The target is a STAS/SEC14 domain-containing protein from Cytophagales. The site on it combines a helical surface, an exposed strand edge and the neighboring loops, and the starting design was a 64-residue minibinder with two helices and a small sheet.

Target sequence: MSAALQDIVDLSFRDDLGLLFSRWLRQVDDAEVRQGYEASLALAAPRRARYWLLDMRRRGMVSTAATRWVMEAFLPRLVATLSGHVYLAYLISPAHESELPSVVSNAPPADDRCRVQVFTDEPSAMQWLAHNRQLNLPHAQSTPTTTGT

Starting binder: MSKEKAEQMVEALMLALQYTNVTLDIYREGDTLHVVATRRNENGEEEVIGELTMPYEDFMKGAQ

In silico complex, binder last:
Amino acid sequence: MSAALQDIVDLSFRDDLGLLFSRWLRQVDDAEVRQGYEASLALAAPRRARYWLLDMRRRGMVSTAATRWVMEAFLPRLVATLSGHVYLAYLISPAHESELPSVVSNAPPADDRCRVQVFTDEPSAMQWLAHNRQLNLPHAQSTPTTTGT
Amino acid sequence: MSKEKAEQMVEALMLALQYTNVTLDIYREGDTLHVVATRRNENGEEEVIGELTMPYEDFMKGAQ
Repeated sequence: MSAALQDIVDLSFRDDLGLLFSRWLRQVDDAEVRQGYEASLALAAPRRARYWLLDMRRRGMVSTAATRWVMEAFLPRLVATLSGHVYLAYLISPAHESELPSVVSNAPPADDRCRVQVFTDEPSAMQWLAHNRQLNLPHAQSTPTTTGT
Repeated sequence: MSKEKAEQMVEALMLALQYTNVTLDIYREGDTLHVVATRRNENGEEEVIGELTMPYEDFMKGAQ
């Protein structure tokens, strides 16, 4: 990882939680958006990390061009690289208005690939990721009985 | 994908990344990919605020 990349993102993986932490450290340009997302995926891929906390509180908003790259190039690569359902929790600075809690328990579509949710506090983001991870653990469904949990 | 649809998809993602009451879902139905932004209002009701569909194979070309 280059010295410039260490200035962009602080990446870690909590094996005990199954969570990837992608903490963005400052405002960035379009090339740096691409570098930070690709570095996050490079950490995630060998670990099969499907539950990400992306801390954007210091990064803030990015350009329309960077957002298009995320939608058109990065997300397809993410989905192709990580089989199964991917959950991205974005941690942003509080806006001056709503802070609605939203652990939403929708029945997932059978072929759900990626879900994105935004939070203004880290405990809520962690809880959402932990909840979805628990719902998707094969261990919870692969033991002898499904009716008696 | 047309330039107008691409711009609509970018706007939906930008909205999803600004508000805690917005969820973005990307899911496949058959050969069709759906990108759906849903807002939860103050009464707890969900409403779709953005939706885009494309062939799944077109979406996956971006992975190349």

All the structures and effects below came from prediction, and none was confirmed by experiment.

In the starting model, the binder's first helix lay against target Thr67, Arg68, Met71 and Tyr90. Its first strand paired with the target backbone from Asp111 to Val116, and its second helix covered target Leu75, Pro76, Arg77 and Ala80. Every mutation was made in the binder, and each mutant was built on and compared with the incumbent, the best design up to that point.

Tyr27Arg was predicted to weaken binding severely. The tyrosine, on the first strand, had rested against target Pro109 and Asp112. Arginine might seem a natural partner for that aspartate, but the mutant could not be placed reliably on the target. Losing a flat ring against the proline is one possible cause.

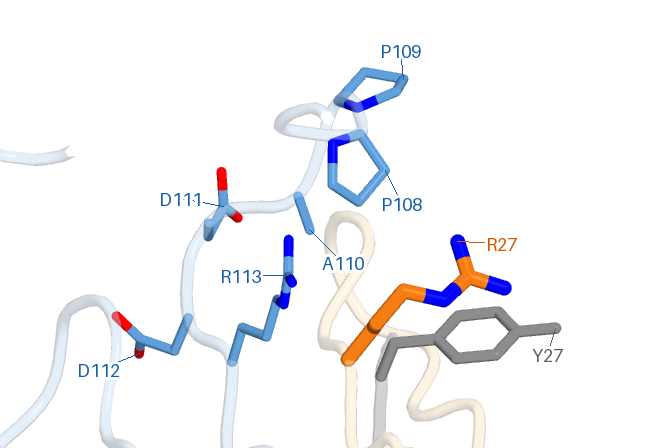
Tyr27Arg near target Pro109 and Asp112, with the old side chain in gray, the new one in orange and target residues in blue. Dashes in these pictures mark polar contacts in a single prediction; some don't hold up in repeat predictions, and the text doesn't count them.

With Ala63Trp, the modelled interface deteriorated sharply. The alanine, on the second helix, had fitted against target Pro76 and Arg77. The mutant had no dependable pose, and a plausible reading is that an indole needs more room than a methyl group left there.

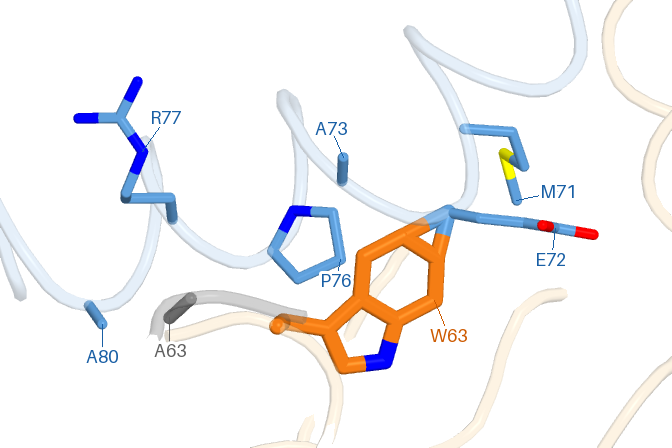
Ala63Trp with target Pro76, Arg77 and Ala80.

Gly62Val was computed to be strongly unfavorable. The glycine had only grazed target Glu72, Ala73, Pro76 and Arg77, and the binding mode became uncertain with valine. A branched side chain may have kept the two helices from approaching closely.

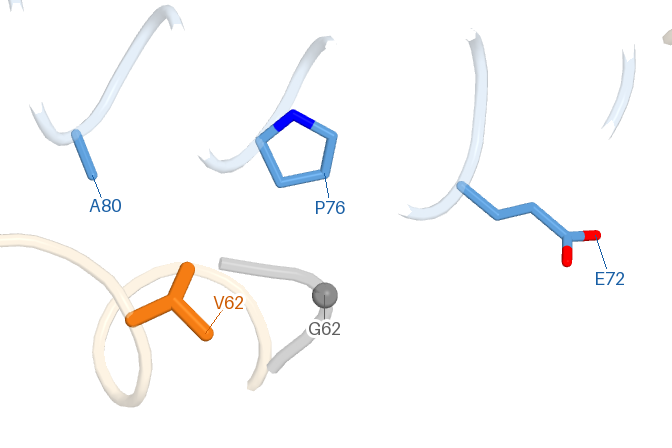
Gly62Val laid onto the earlier design's pose, beside target Glu72, Pro76 and Ala80.

The double mutant Thr20Asp + Glu46Ile was expected to be a much weaker binder. Thr20, in the loop after the first helix, had hydrogen-bonded to the backbone of target Leu100, packed on target Val118 and Phe119, and used its own backbone to bond to target Gln117. Glu46, on the third strand, had been at the fringe, near target Val104 and Asn106. A charge among Thr20's hydrophobic neighbors could be costly, but with two mutations and no trustworthy pose, the cause stayed open.

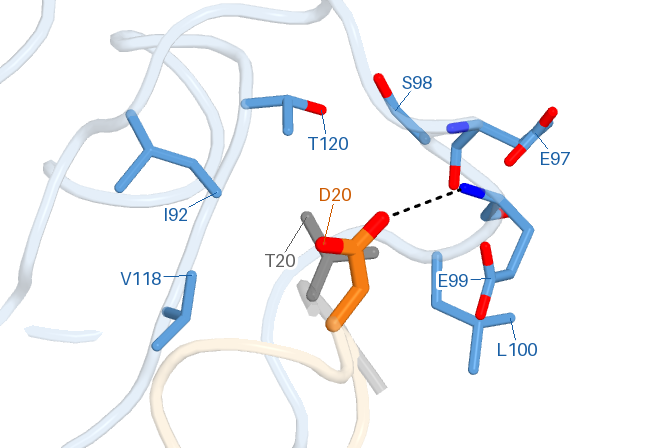
Thr20Asp among target Ile92, Leu100 and Val118.

For Ala6Tyr + Glu46Ser, the modelled interaction got weaker. Ala6, on the first helix, had just brushed target Glu72, and Glu46 had been similarly peripheral. The prediction did not settle on a pose, so the effect of the added ring could not be separated from that of the lost charge.

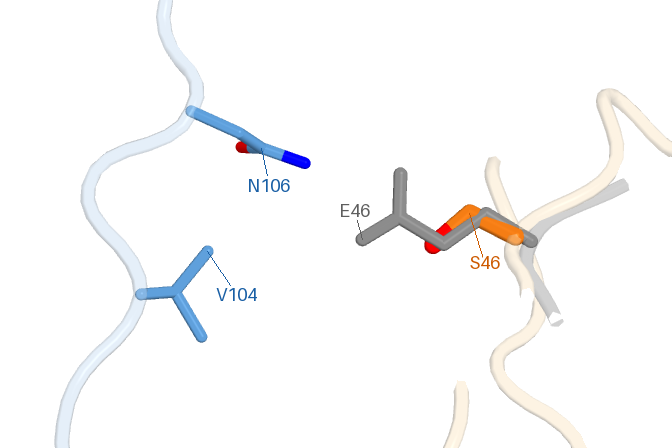
Glu46Ser beside target Val104 and Asn106.

Thr20Pro was predicted to weaken binding, and its placement on the target was also unreliable. Proline has neither a hydroxyl nor a backbone NH, and it restricts the shape of a loop. Together with the aspartate mutant, this suggested that threonine's mix of hydrogen bonding and compact packing suited the spot.

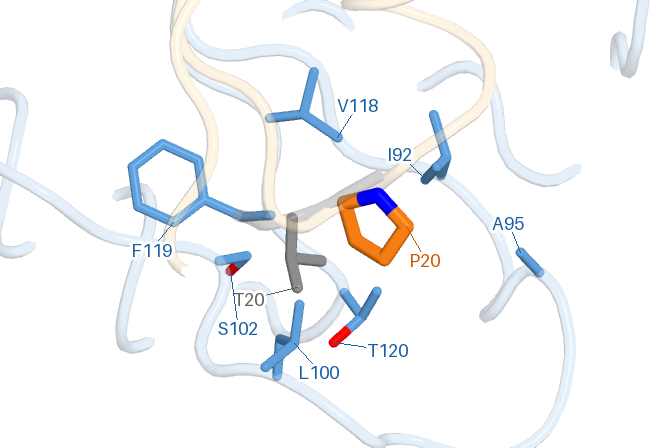
Thr20Pro near target Leu100, Val118 and Phe119.

Ile26Leu improved the modelled interface and gave a new incumbent. On the first strand, isoleucine had made backbone hydrogen bonds with target Arg113 and Cys114 and packed on the cysteine. Leucine kept only the backbone pairing with Cys114, so the contacts did not explain the gain. Moving the branch point away from the backbone may simply have given a better fit.

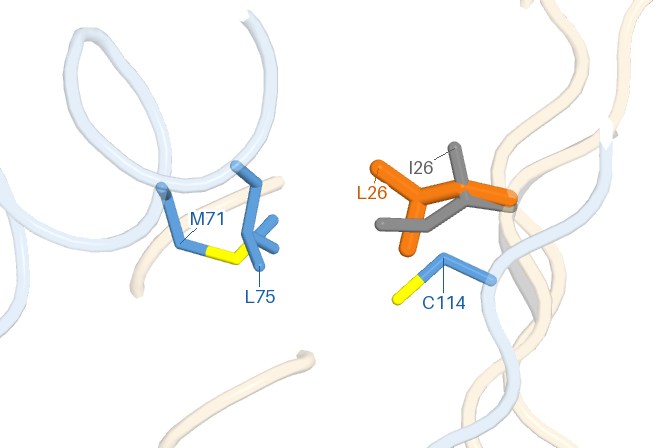
Ile26Leu with target Met71, Leu75 and Cys114.

Ala16Glu, made on that leucine-bearing design, was computed to be very unfavorable. The alanine had been barely within reach of target Val118, and the glutamate found no consistent partner. The first helix rearranged its contacts: binder Met9, Val10 and Leu13 lost packing on target Met71, Arg68 and Thr67, respectively. Binder Glu11 gained a salt bridge to target Arg68, and binder Met14 and Leu26 gained packing, apparently without making up the loss. The larger, charged side chain probably disturbed how the helix sat.

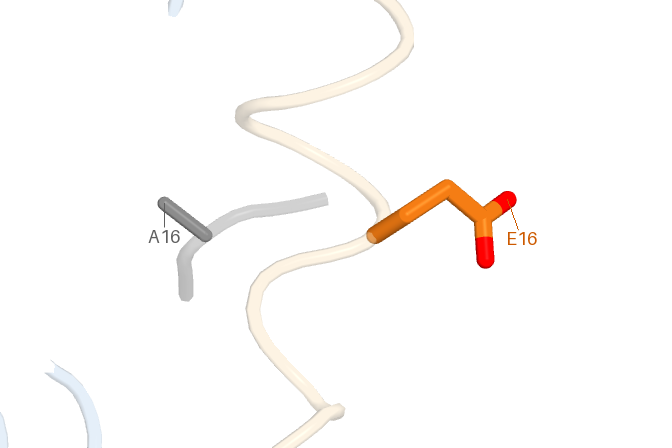
Ala16Glu with the old binder laid onto the new pose, where no target residue is close enough to be drawn.

Glu46Lys was expected to make a weaker binder. The glutamate had skimmed target Ser105, and the lysine skimmed Asn106 instead, which offered little explanation. Every mutant that replaced this glutamate had fared worse, so it may have mattered through overall charge or the binder's own fold, though only this one tested it alone.

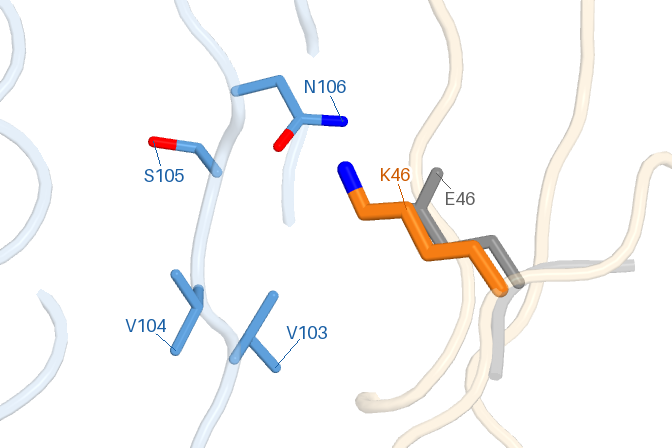
Glu46Lys near target Ser105 and Asn106.

With Leu13Phe + Asn41Ser, the modelled interaction got stronger, and both mutations were carried forward. Leu13 had packed on target Thr67, Val70 and Met71. Phenylalanine kept those neighbors and reached target Tyr90 and Val116 too, spanning the hydrophobic surface between helix and sheet. Position 41, on the second strand, had no lasting target contact before or after. The ring was therefore the likelier contributor, although it was not tested separately.

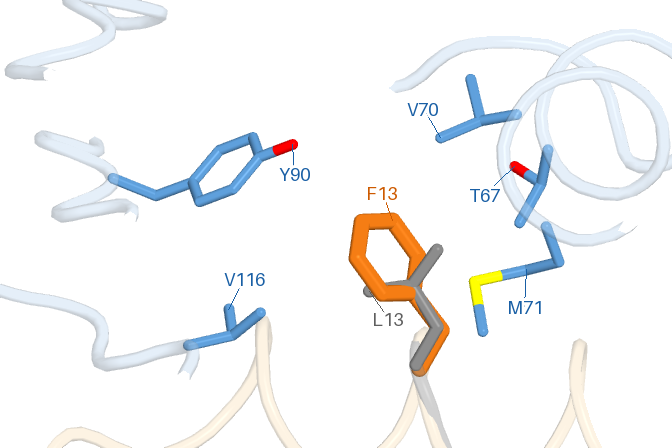
Leu13Phe among target Thr67, Val70, Met71, Tyr90 and Val116.

Leu17Met was predicted to strengthen binding and became the incumbent. One helical turn beyond Phe13, leucine had packed on target Tyr90, while methionine reached both Tyr90 and Val118. Its longer, flexible side chain presumably followed this nonpolar surface more closely.

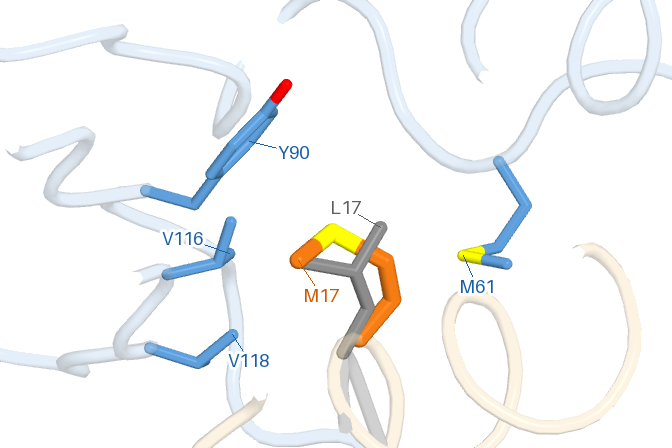
Leu17Met with target Tyr90, Val116 and Val118.

The modelled interface deteriorated markedly with Arg28Met + Ala63Gly. Methionine preserved Arg28's backbone hydrogen bond to target Asp111 and added packing on target Asp111 and Arg113, but removed a positive charge beside an acidic loop. Glycine reduced Ala63's packing on target Pro76 and Arg77 to glancing contact. Nearby, binder Phe59 lost target Val79, while binder Met60 picked up Pro76. Glycine also tends to destabilize helices, but either mutation could have been responsible.

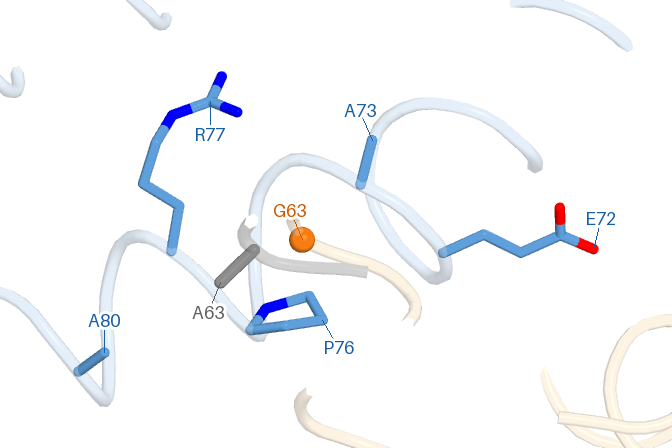
Ala63Gly facing target Ala73, Pro76 and Arg77.

Ala63Lys was computed to be unfavorable. Lysine still packed on target Pro76 and Arg77, and binder Thr20 regained its hydrogen bond to the target Leu100 backbone, so lost contacts were not the explanation. Positive charge next to Arg77 may have hurt. Taken with the tryptophan and glycine mutants, the result pointed to a small, neutral, helix-forming residue here.

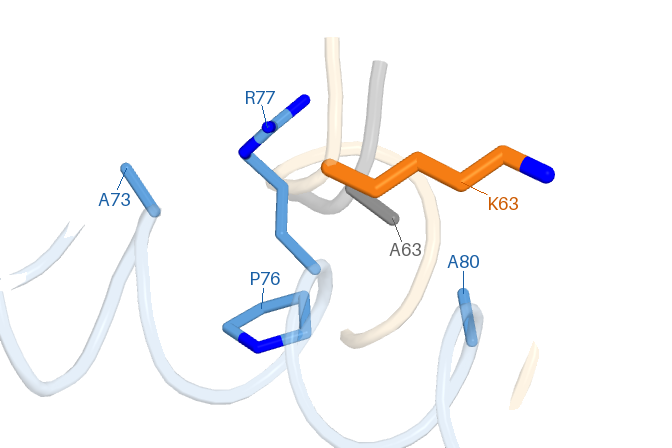
Ala63Lys beside target Pro76 and Arg77.

Phe13Tyr left the modelled interaction essentially unchanged, and phenylalanine stayed. Both rings packed on target Thr67, Met71 and Tyr90. The hydroxyl added a hydrogen bond to Tyr90, while binder Ala63 lost touch with target Arg77. The new bond may only have repaid the cost of taking a polar group out of water.

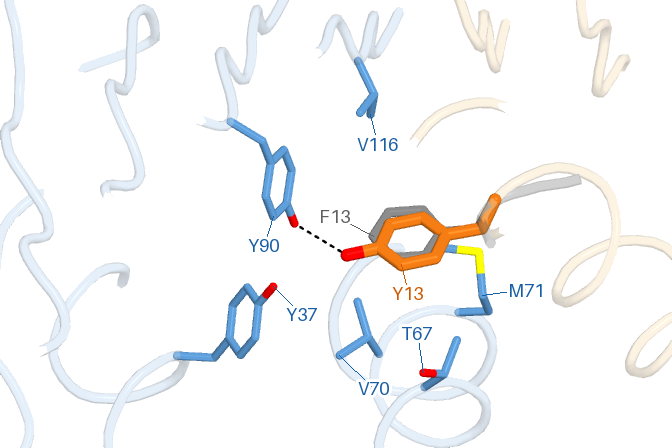
Phe13Tyr with target Thr67, Met71 and Tyr90.

Arg40Ile was computed to be about neutral and was not kept. The arginine, on the second strand, had made only faint contact with the target loop from Pro101 to Asn106, and isoleucine had no persistent contact at all. There had evidently been little to lose.

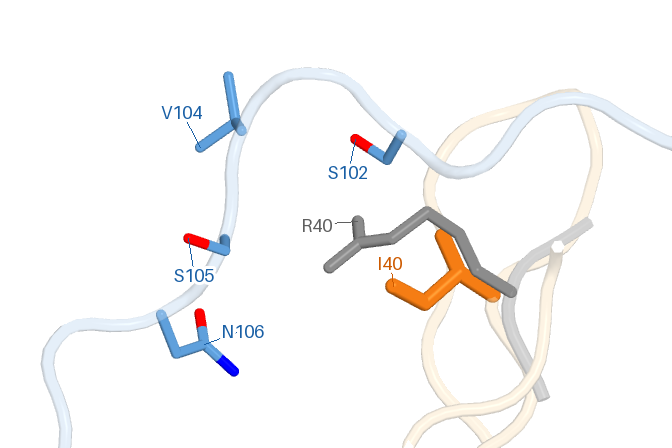
Arg40Ile near target Ser102, Val104 and Asn106.

Val10His + Gln18Phe + Asp25Gln + Leu26Ile was expected to be a far weaker binder. His10 kept valine's packing on target Thr67 and Arg68 but lost Met71. Gln18 had grazed target His96, whereas Phe18 packed on target Met61. Gln25 gave up the salt bridge to target Arg115, though it still packed there and replaced a like-charge encounter with target Asp112 by a hydrogen bond. Ile26 kept the strand pairing and again packed on target Cys114, reversing an earlier favorable mutation.

Elsewhere, binder Tyr19 gained target Ser98, while binder Phe13 and Thr20 lost target Tyr90 and Phe119, respectively. The lost hydrophobic packing, the missing salt bridge and the reversion could all have contributed.

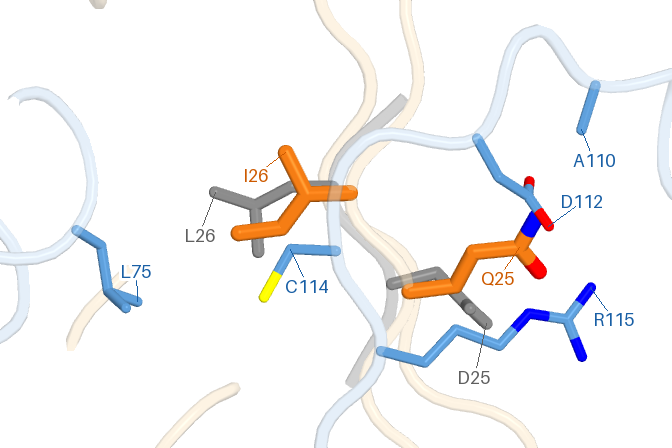
Leu26Ile and Asp25Gln with target Leu75, Asp112, Cys114 and Arg115.

Lys3Glu + Ala6Leu + Thr23Val + Arg40Glu improved the modelled interface, and the whole set entered the incumbent. Lys3 had lacked a regular partner, but Glu3 formed a salt bridge with target Arg68. Leu6 extended alanine's packing on target Glu72 to include Arg68. Val23 still packed on target Arg115 but gave up threonine's hydrogen bond to target Gln117, and Glu40 packed on target Val103 where arginine had only brushed the loop. Binder Met17 and Thr20 lost target Val118 and Phe119, respectively. Fuller engagement of Arg68 was an appealing explanation, but no single mutation could be credited.

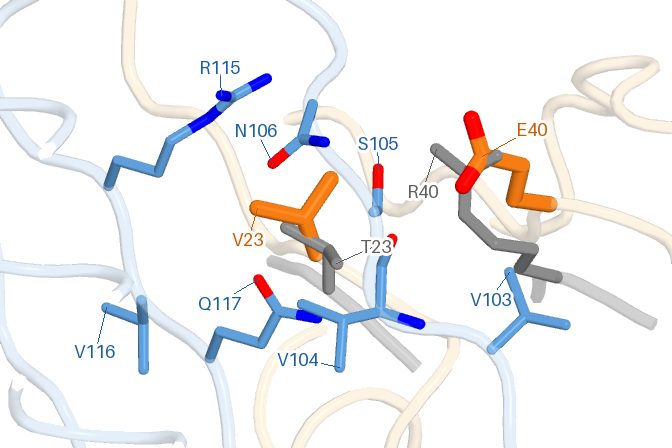
Thr23Val and Arg40Glu with target Val103, Val104, Arg115 and Gln117.

Met14Asn made no appreciable difference to predicted binding, so the incumbent stood. By then the methionine only lightly touched target Met61 and Thr67, and asparagine stayed loosely near Thr67. This position seemed to lie at the rim of the helix's contact face.

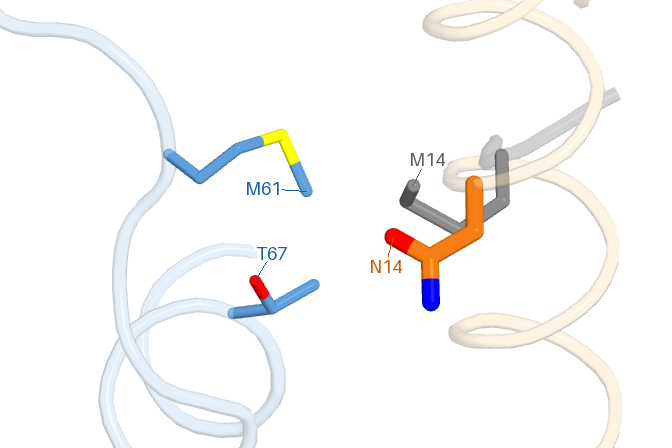
Met14Asn near target Met61 and Thr67.

With Val10Ser, the modelled interaction got much weaker. Valine had packed on target Thr67, Arg68 and Met71, and the smaller, polar serine hardly reached them. Binder Met14, Met17 and Val23 gained contact with target Thr67, Val118 and Val104, respectively, while binder Glu40 lost target Val103. As in the histidine mutant, packing on Met71 suffered, suggesting that this spot called for a compact hydrophobic side chain.

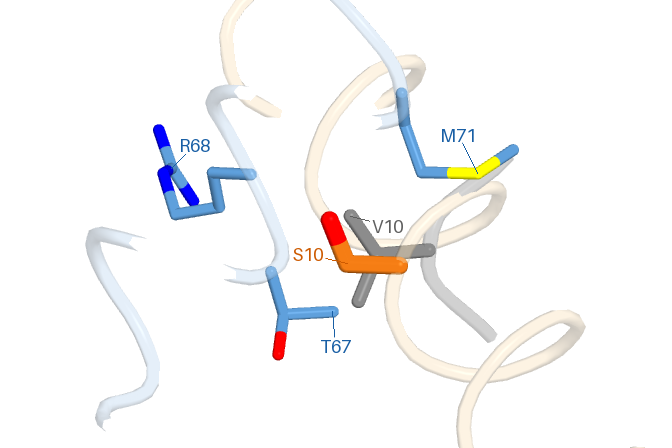
Val10Ser facing target Thr67, Arg68 and Met71.

The best design overall carried Lys3Glu + Ala6Leu + Leu13Phe + Leu17Met + Thr23Val + Ile26Leu + Arg40Glu + Asn41Ser. It was expected to be a much stronger binder than the starting design, and its interface was predicted with confidence.

Final binder: MSEEKLEQMVEAFMLAMQYTNVVLDLYREGDTLHVVATRESENGEEEVIGELTMPYEDFMKGAQ

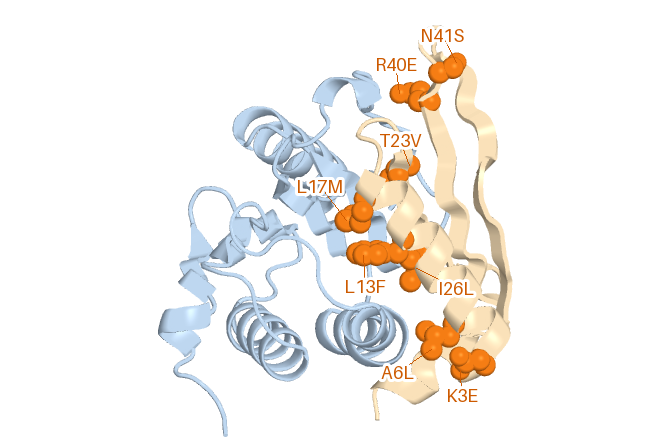
The whole final complex, with the target in pale blue, the binder in pale orange and side chains that differ from the start as orange spheres.

The predictions favored a hydrophobic face on the first helix against target Thr67, Met71 and Tyr90, with valine at binder position 10, phenylalanine or tyrosine at 13 and methionine at 17. Glu3 and Leu6 engaged target Arg68, though they were supported only as part of a group. On the first strand, binder Leu24, Leu26 and Arg28 paired with the target backbone, with leucine preferred over isoleucine at 26, and Asp25 formed a salt bridge to target Arg115. On the second helix, binder Phe59 and Met60 covered the target patch from Leu75 to Ala80, with glycine favored at 62 and alanine at 63.

The models also favored keeping binder Ala16, Thr20, Tyr27 and Glu46, while tolerating the swaps tried at 14 and 40. What they disfavored was a polar residue at 10, glutamate at 16, proline at 20, arginine at 27, lysine at 46, and added bulk or positive charge where the second helix met target Pro76 and Arg77.